# Design review: a nanobody on the plug domain of a TonB-dependent receptor

The residue to know on this target is a phenylalanine exposed on a short helix. A tyrosine follows it directly, and strands and loops surround the pair. The target is a TonB-dependent receptor plug domain-containing protein from *Portibacter lacus*, and the binder is a nanobody. Both the structures and the verdicts on binding below are computed from modelled complexes; nothing here has been measured.

Target sequence: MNPEPSVDLVGHLRKFSGVRINGQGRSAQVFIRSQNKGESKVAFFVDGKQMYSFADTYVLVSGTKLEYIEVLKDPGDVAFYGVRGSEGVINIKTR

Starting binder sequence: QVQLQESGGGLVQAGGSLRLSCAASGNISRIYFMGWYRQAPGKEREFVAAISRDGSASYADSVKGRFTISRDNAKNTVYLQMNSLKPEDTAVYYCASTPLKYWGQGTQVTVSS

Co-folded model of the target and the binder:
């Protein structure tokens, strides 16, 4: 997938079914399951490295071209990424 | 593109052991997680085990203590040592890698009573 150049990471993520986002820019909170009432518990990976936060993820990818974004919510797929207990995984590969 | 090739499946009696291998080739520079899913007839595909490039492993509860995943980064190969096999372990075992769109063809494991 080749994201459009004028669309930021939040804009790209809003396109995925089951992704809910509060706020904008690097301060946004990203949720994958509708029952989450608290802090976001989504795990973010960029090029195989787990990011500390969405804000770090947002800043990191702002200056790069993206190859793809993968959104996973199945508990088995979350466990595959080694982040059992997260509500989902967002995996980003840059170009 | 990434190709994943499984081997090591077969027929074994309950209580026995098998070792599965999965070799990755192609554009492998960004593969950080590799592992195994399995699918028995009439059931959904389920996670079995995965291992990161640095050797951190995860297991499904149903296989903990019986299965061990390991990785040889020089060969881009992961291994699944399956001990104390039970008939309920019978399935097609699929190698997978991140992103979870790269899958092997599957290798049949059949555990007889």
């Amino acid at each position: 997938m080749n994201p459009e150049p004028s669309v930021d990471l939040v804009g790209h993520l809003r396109k995925f079914s089951g992704v809910r986002i509060n706020g904008q820019g690097r301060s946004a909170q990203v949720f994958i399951r509708s029952q989450n009432k608290g802090e976001s518990k989504v795990a973010f990976f960029v090029d195989g490295k787990q990011m500390y936060s969405f804000a770090d993820t947002y800043v990191l990818v702002s200056g790069t071209k993206l190859e793809y974004i993968e959104v996973l919510k199945d508990p088995g797929d979350v466990a595959f990424y080694g982040v059992r207990g997260s509500e989902g995984v967002i995996n980003i590969k840059t170009r | 593109q990434v190709q994943l090739q499984e081997s090591g499946g077969g027929l074994v009696q309950a209580g026995g052991s098998l070792r599965l291998s999965c070799a990755a080739s192609g554009n492998i520079s960004r593969i950080y997680f590799m592992g195994w899913y399995r699918q028995a007839p009439g059931k959904e595909r389920e996670f079995v085990a995965a291992i990161s490039r640095d050797g951190s492993a995860s297991y499904a509860d149903s296989v903990k203590g019986r299965f061990t995943i390991s990785r040889d980064n020089a060969k881009n190969t992961v291994y699944l040592q399956m001990n104390s096999l039970k008939p309920e372990d019978t399935a097609v075992y699929y190698c997978a890698s991140t992103p979870l769109k790269y899958w092997g063809q599957g290798t049949q494991v059949t555990v007889s009573s």

Residues are numbered sequentially along each chain as shown, so nanobody positions may differ from standard antibody numbering.

The exposed pair is target F80 and Y81. In the starting design, binder F33 (CDR1) covers both along with target F45, while framework residues Y37 and F47 and CDR2 residue A50 also press on F80. Binder L100 (CDR3) sits against D77, F80 and Y81, and its backbone hydrogen-bonds to E70. Around this greasy center the target turns polar and charged: D77, E67 and E70, N91, K93 and R84. Binder R30 lies against K93, positive beside positive. This design is the first incumbent, and each variant is compared with the incumbent of its moment.

## G35→V with Y59→L

G35→V and Y59→L together appear to impair binding to the target, by a large margin, so the incumbent stays. G35, in CDR1, only grazes target F80, and Y59, in CDR2, hydrogen-bonds to R84 through its backbone. The variant's modelled interface is too uncertain to say what replaces these contacts. A plausible reason is size: glycine has no side chain, and valine needs room there. The pair does not show which mutation does the harm.

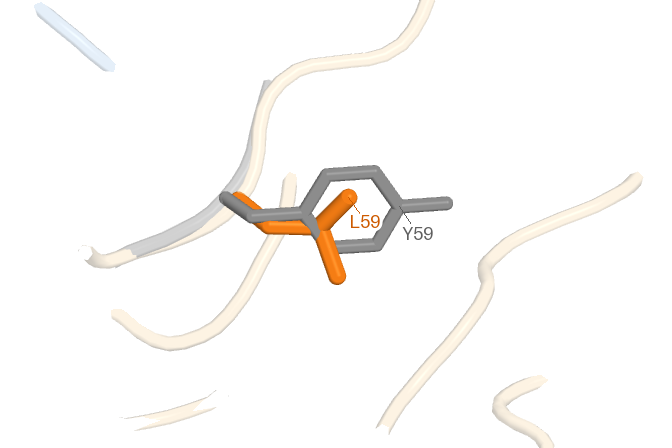
Close-up of Y59→L, with the old side chain gray, the new one orange and blue reserved for target residues, none of which lies close enough to be drawn. Dashes in these pictures mark polar contacts in a single prediction; only those that persist from model to model count as bonds in the text.

## R30→I with T98→E

With R30→I and T98→E, the binder is expected to bind more tightly, and this variant becomes the incumbent. I30 still lies against target K93, but without arginine's positive charge. In CDR3, T98 rested on F80 and Y81; E98 keeps Y81 and adds a hydrogen bond to N91. Relief of the repulsion at K93 probably helps, though the gain belongs to the pair.

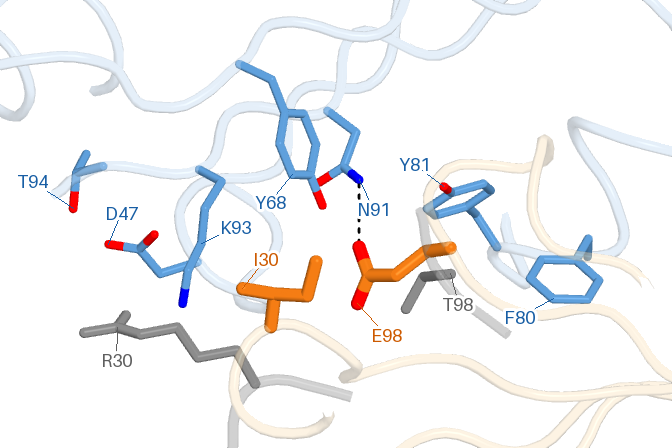
Close-up of R30→I and T98→E near target residues Y81, N91 and K93.

## S52→N with S58→N

If S52→N and S58→N were made, binding of this binder to the target would probably be improved, and both are carried forward. Both positions are in CDR2. S52 has no steady target contact, whereas the side chain of N52 hydrogen-bonds to the backbone of G48. The side chain of S58 bonds to the backbone of A79; that of N58 bonds instead to the backbone of F80 and also rests on G82. Asparagine is longer than serine, which may be what lets it reach these partners. Elsewhere, L100 now touches L72 as well.

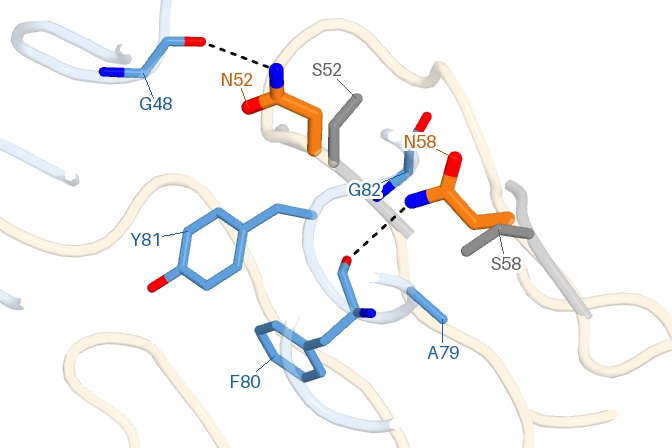
Close-up of S52→N and S58→N beside target residues G48, A79, F80 and G82.

## I30→Y with S97→Q

The complex between the target and the I30→Y, S97→Q variant is predicted to bind much less tightly than the incumbent, which stays. Y30 still covers K93, and Q97 gives up only the slight touch that S97 had on F80, so the mutated positions explain little. The larger changes are elsewhere: N52 loses its bond to the G48 backbone, and E98 trades its bond to N91 for one to Y81. Losing those polar anchors may be part of the cost.

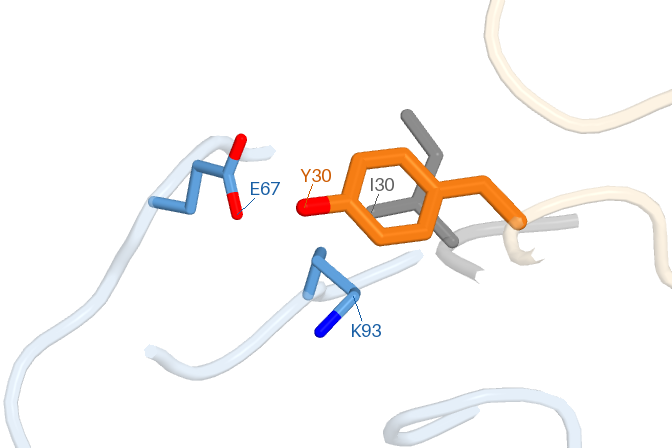
Close-up of I30→Y near target residues E67 and K93.

## I30→L with Y32→N

With I30→L and Y32→N, the association of this binder with the target seems to hold, at about the incumbent's level. The incumbent is kept. L30 covers both E67 and K93, and its backbone hydrogen-bonds to K93. Y32 lay across D47, G48 and K93; the smaller N32 keeps only G48. The contacts gained at position 30 may offset those lost at position 32, but the pair cannot confirm it.

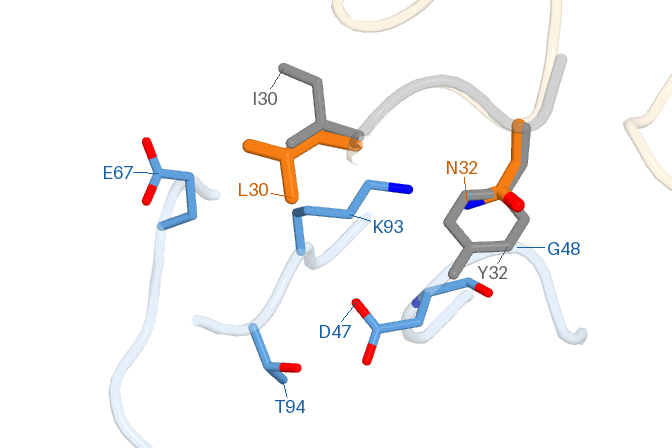
Close-up of I30→L and Y32→N with target residues D47, G48, E67 and K93.

## G35→K with E98→P

G35→K and E98→P together appear to impair binding to the target severely, and neither is kept. In the incumbent, G35 has only a marginal touch on F80, while E98 leans on Y81 and hydrogen-bonds to N91. No trustworthy interface is modelled for the variant. Proline's side chain has no polar group, so it cannot replace glutamate's bond to N91, and lysine is another large side chain where glycine sat. Either could be the cause.

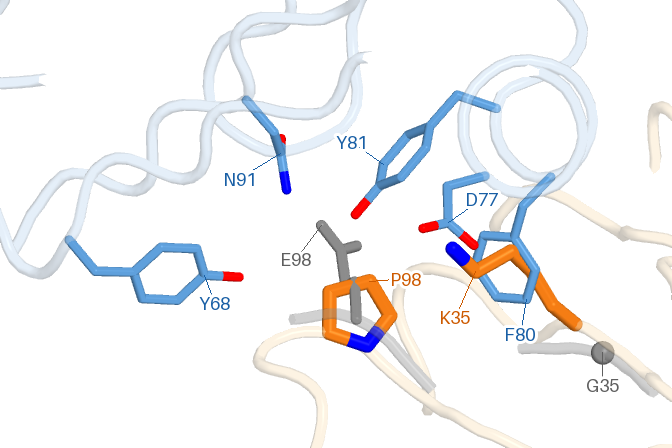
Close-up of G35→K and E98→P laid onto the earlier pose, near target residues F80, Y81 and N91.

## Y32→N with E98→Y

With Y32→N and E98→Y, the binder is expected to bind far less tightly, and the incumbent stands. N32 keeps only faint contact with D47 and G48. Y98 looks busy: it lies on L72, D77, F80 and Y81 and hydrogen-bonds to D77. It does lose the bond to N91, and further away I30 leaves K93, F33 leaves F45 and F47 leaves G76. K101 gains a salt bridge with D77. The new contacts at position 98 do not explain so large a drop; the lost ones may contribute.

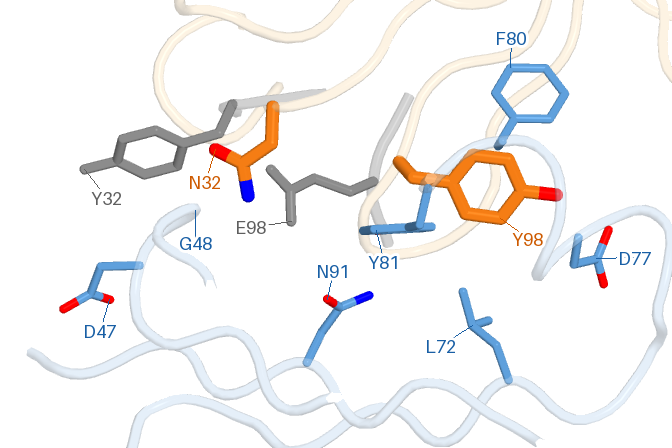
Close-up of Y32→N and E98→Y with target residues D47, G48, L72, D77, Y81 and N91.

## S29→Q with A96→Y

If S29→Q and A96→Y were made, binding of this binder to the target would probably be badly compromised, so the incumbent remains. S29 (CDR1) grazes K93 and A96 (CDR3) grazes F80. The variant's interface is not modelled reliably enough to read. Tyrosine is far bulkier than alanine, and crowding next to F80 is a reasonable suspicion, although S29→Q is not cleared by this pair.

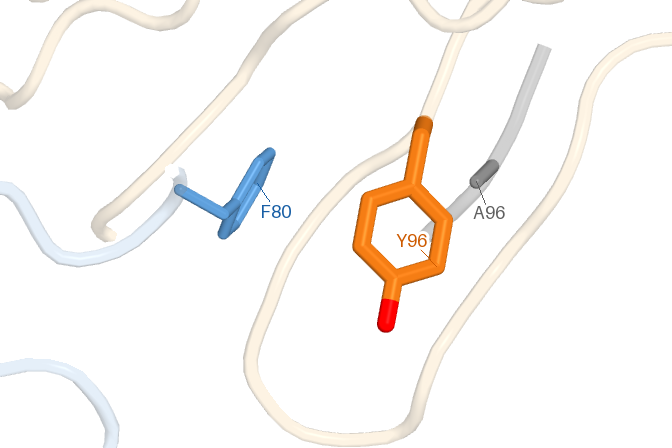
Close-up of A96→Y beside target residue F80.

## E98→T with L100→R

The complex between the target and the E98→T, L100→R variant is predicted to bind less tightly than the incumbent, a plain loss rather than a drastic one. The incumbent is retained. T98 rests on E70 and no longer bonds to N91. L100 covered L72, D77 and F80, with its backbone bonded to E70; R100 forms salt bridges with D74 and D77 instead. Arginine's charge probably does not make up for the greasy cover that leucine provided.

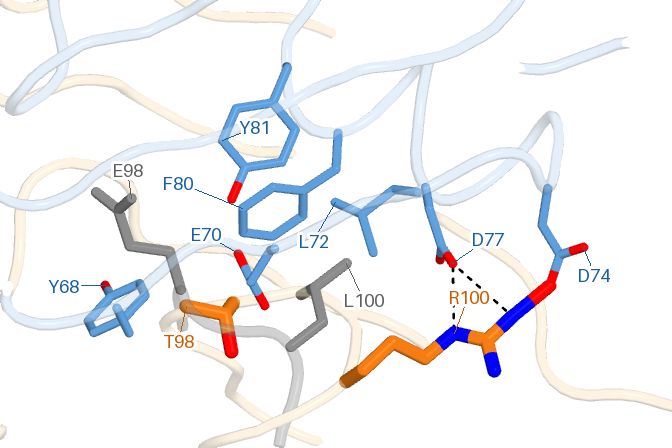
Close-up of E98→T and L100→R near target residues E70, L72, D74, D77 and F80.

## F33→L with L100→Y

With F33→L and L100→Y, the association of this binder with the target seems to deteriorate sharply, and neither mutation is carried forward. L33 still covers F80 and Y81 but loses F45. Y100 hydrogen-bonds to E67 and lies on Y68, giving up L72, D77, F80 and the backbone bond to E70. N52 loses G48, and E98 loses N91 and ends up close to E70. Two negative charges side by side there are a likely penalty.

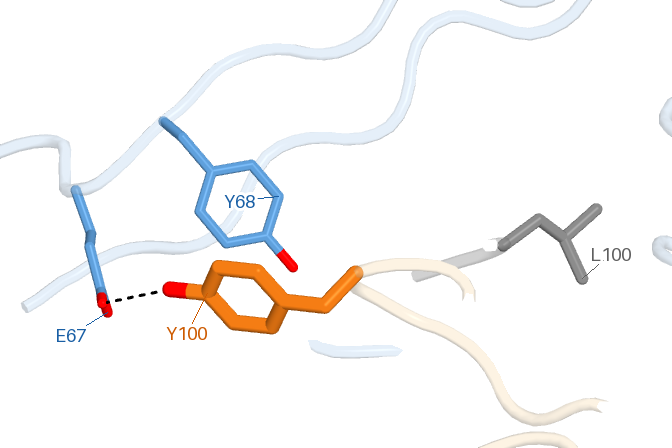
Close-up of L100→Y in its new pose, with target residues E67 and Y68.

## F33→Y with E98→T

F33→Y and E98→T together appear to impair binding to the target, again by a wide margin, so the incumbent stays. Y33 keeps F80 and Y81 but loses F45. T98 lies on F80 and Y81 and hydrogen-bonds to Y81, not N91. Y32 gains a side-chain bond to the G48 backbone, but N52 loses its own there, and Y37 loses its bond to D77. Tyrosine's extra hydroxyl may sit poorly among the target's aromatic rings, though E98→T could be equally to blame.

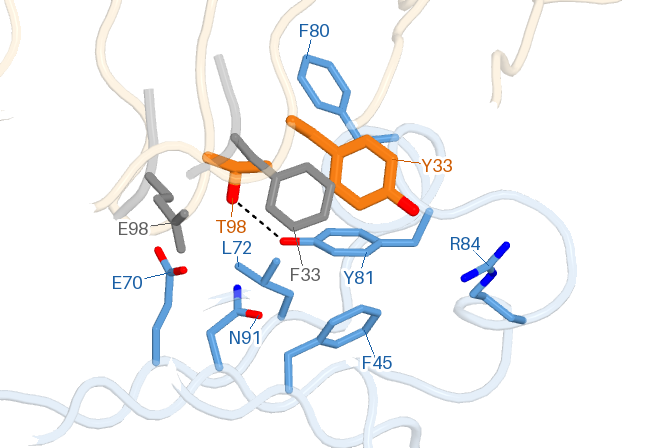
Close-up of F33→Y and E98→T with target residues F45, F80, Y81 and N91.

## N52→L with L100→V

With N52→L and L100→V, the binder is expected to bind much less tightly. The incumbent is unchanged. L52 rests on R84 and, having no polar group, cannot keep asparagine's bond to the G48 backbone. V100 touches Y68 but drops L72, D77, F80 and the backbone bond to E70. The salt bridge between binder D61 and R84 disappears too. Valine is smaller than leucine, so weaker cover at position 100 is a likely part of the loss.

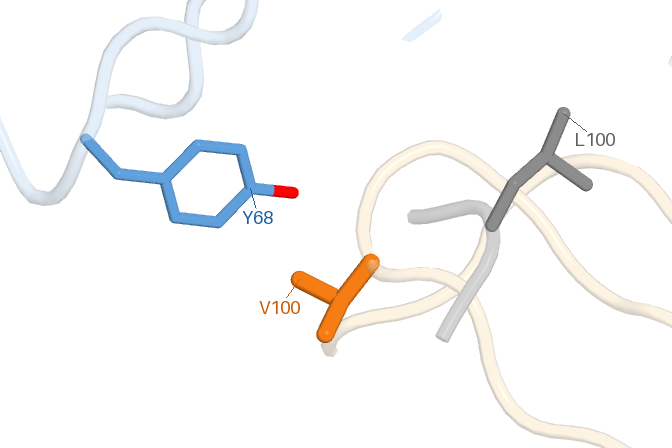
Close-up of L100→V in its new pose, with target residue Y68.

## F33→D with N52→S

If F33→D and N52→S were made, binding of this binder to the target would probably be heavily compromised, and the incumbent holds its place. F33 lies on F45, F80 and Y81, and N52 holds the G48 backbone. What follows the change cannot be read, because the modelled interface is unreliable. Aspartate puts a negative charge where an aromatic ring met other aromatics, a probable mismatch. N52→S may add to it.

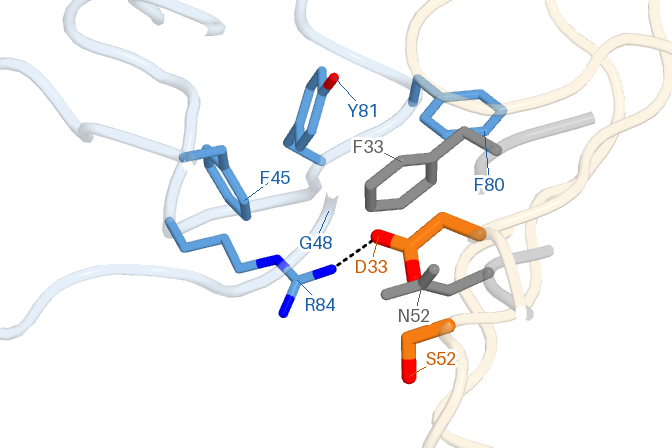
Close-up of F33→D and N52→S near target residues F45, G48, F80 and Y81.

## I30→P with L100→F

The complex between the target and the I30→P, L100→F variant is predicted to bind about as tightly as the incumbent, which is kept. P30 swaps its predecessor's cover of K93 for a backbone hydrogen bond to the same residue. F100 keeps the backbone bond to E70 and the contacts with L72, D77 and F80, and adds Y81. Phenylalanine is as greasy as leucine, which may be why it is tolerated. E98 loses its touch on Y81 but keeps N91.

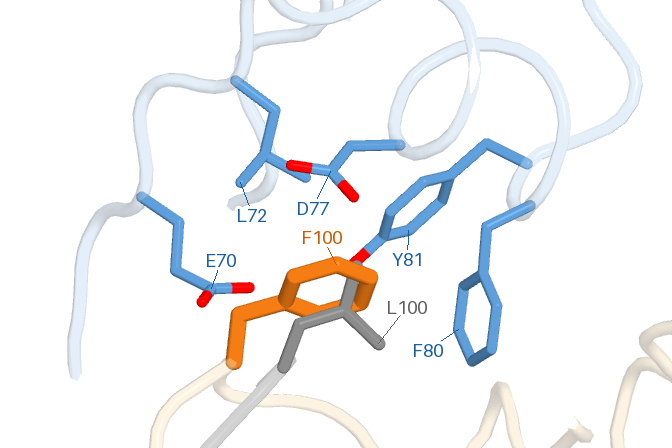
Close-up of L100→F with target residues E70, L72, D77, F80 and Y81.

## S29→W with E98→R

With S29→W and E98→R, the association of this binder with the target seems to deteriorate greatly, and the incumbent stays. W29 finds no steady partner. R98 forms salt bridges with E70 and D77 and lies across L72, F80 and Y81, yet the bond to N91 is gone. I30 also leaves K93, and L100 leaves L72 and D77. On paper R98 is well matched to its acidic neighbors, so the contacts do not account for the result.

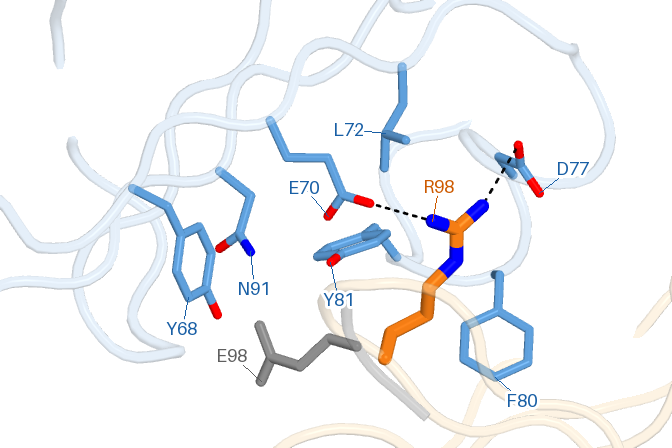
Close-up of E98→R with target residues E70, L72, D77, F80, Y81 and N91.

## N58→S with E98→T

N58→S and E98→T together appear to impair binding to the target by a large margin, so both are dropped. S58 returns to the backbone of A79 and loses G82. T98 again lies on F80 and Y81 and bonds to Y81 instead of N91. I30 leaves K93, N52 loses G48, and the salt bridge between D61 and R84 breaks. Serine's shorter reach may matter, but E98→T is present as well.

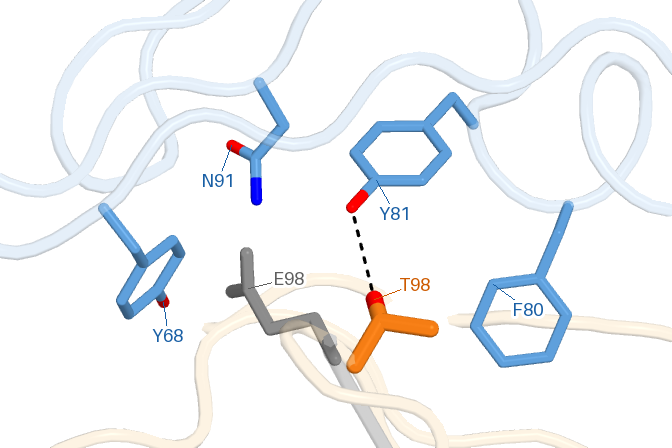
Close-up of E98→T with target residues F80, Y81 and N91.

## I28→T with S97→F

With I28→T and S97→F, the binder is expected to bind more tightly, and this variant becomes the incumbent. Neither new side chain makes a steady contact with the target; I28 made none before, and S97 only grazed F80. Elsewhere, S29 gains a hydrogen bond to E67 and F33 reaches G48, while I30 loses K93 and E98 loses Y81 but keeps N91. The S29 bond may help, but the contacts do not explain the gain at the mutated positions themselves.

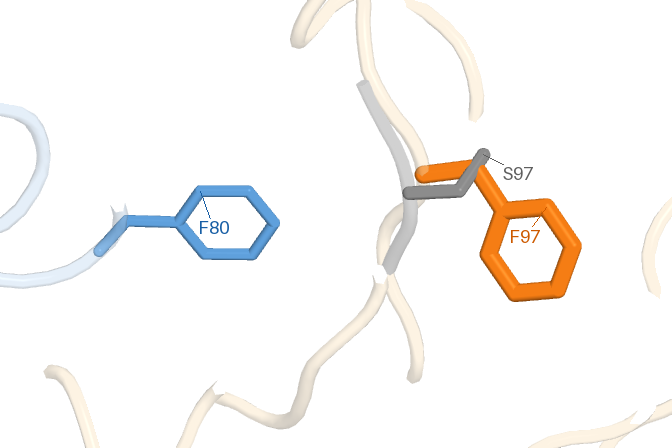
Close-up of S97→F near target residue F80.

## F97→S with E98→T

If F97→S and E98→T were made, binding of this binder to the target would probably be strongly compromised, so F97 and E98 stay. S97 regains its faint touch on F80, and T98 lies on F80 and Y81 with a hydrogen bond to Y81. The whole pose shifts: S29 loses E67, and Y32 trades D47 and K93 for F45. Threonine lacks glutamate's charge and its bond to N91, a possible factor, but the shift makes any single cause uncertain.

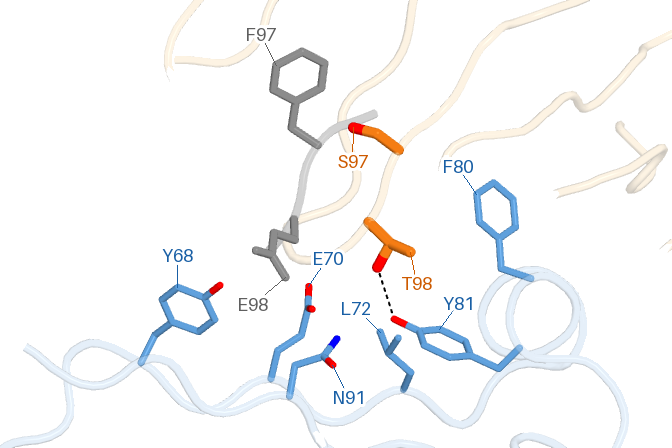
Close-up of F97→S and E98→T with target residues F80, Y81 and N91.

## N52→K with A96→D

The complex between the target and the N52→K, A96→D variant is predicted to bind far less tightly than the incumbent, which stays. N52 holds the G48 backbone and A96 only grazes F80; the variant's interface is too uncertain to describe. A charged aspartate beside greasy F80 is a likely misfit, but the loss cannot be divided between the two mutations.

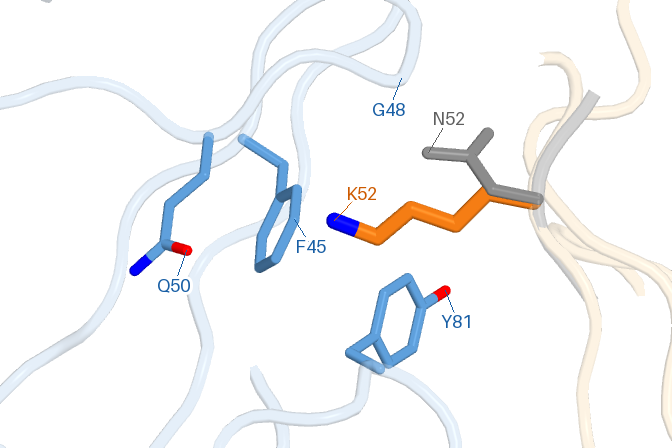
Close-up of N52→K laid onto the earlier pose, near target residues F45, G48 and Y81.

## The final design

The overall best is the incumbent with T28, I30, N52, N58, F97 and E98. It is predicted to bind far better than the starting design, through an interface modelled with confidence.

Final binder sequence: QVQLQESGGGLVQAGGSLRLSCAASGNTSIIYFMGWYRQAPGKEREFVAAINRDGSANYADSVKGRFTISRDNAKNTVYLQMNSLKPEDTAVYYCAFEPLKYWGQGTQVTVSS

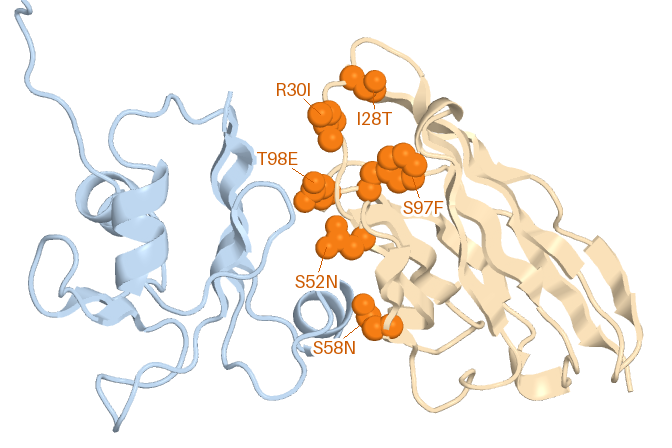
The whole final complex, with the target pale blue, the binder pale orange and the side chains that differ from the start shown as orange spheres.

## What this target wants from a binder

The predictions favor an aromatic, greasy center on F80 and Y81. F33 belongs there: leucine, tyrosine and aspartate all came with large predicted losses, though always alongside a second mutation. Position 100 favors a large greasy side chain. Leucine serves, and phenylalanine held level in its pair, while valine, tyrosine and arginine appeared only in weaker variants.

Around that center, the predictions favor particular polar contacts. E98 bonds to N91, and every replacement tried since it arrived (threonine, tyrosine, arginine, proline) came in a losing pair, even when it made plenty of contacts. N52, which holds the G48 backbone, and N58, beside G82, are favored over the alternatives tried, with the same caution about pairs.

Near K93, position 30 favors an uncharged side chain. Isoleucine is the safe choice, leucine and proline held level in their pairs, and tyrosine fell with its partner. Position 32 is less settled: asparagine held in one pair and fell in another.

Small residues look best left alone at G35 and A96, where every larger side chain tried came with a heavy loss. S29 also seems worth keeping, since it bonds to E67 in the final model. F97 is favored without a clear contact to explain it. One blemish remains untested: binder K64 sits close to R84, positive beside positive.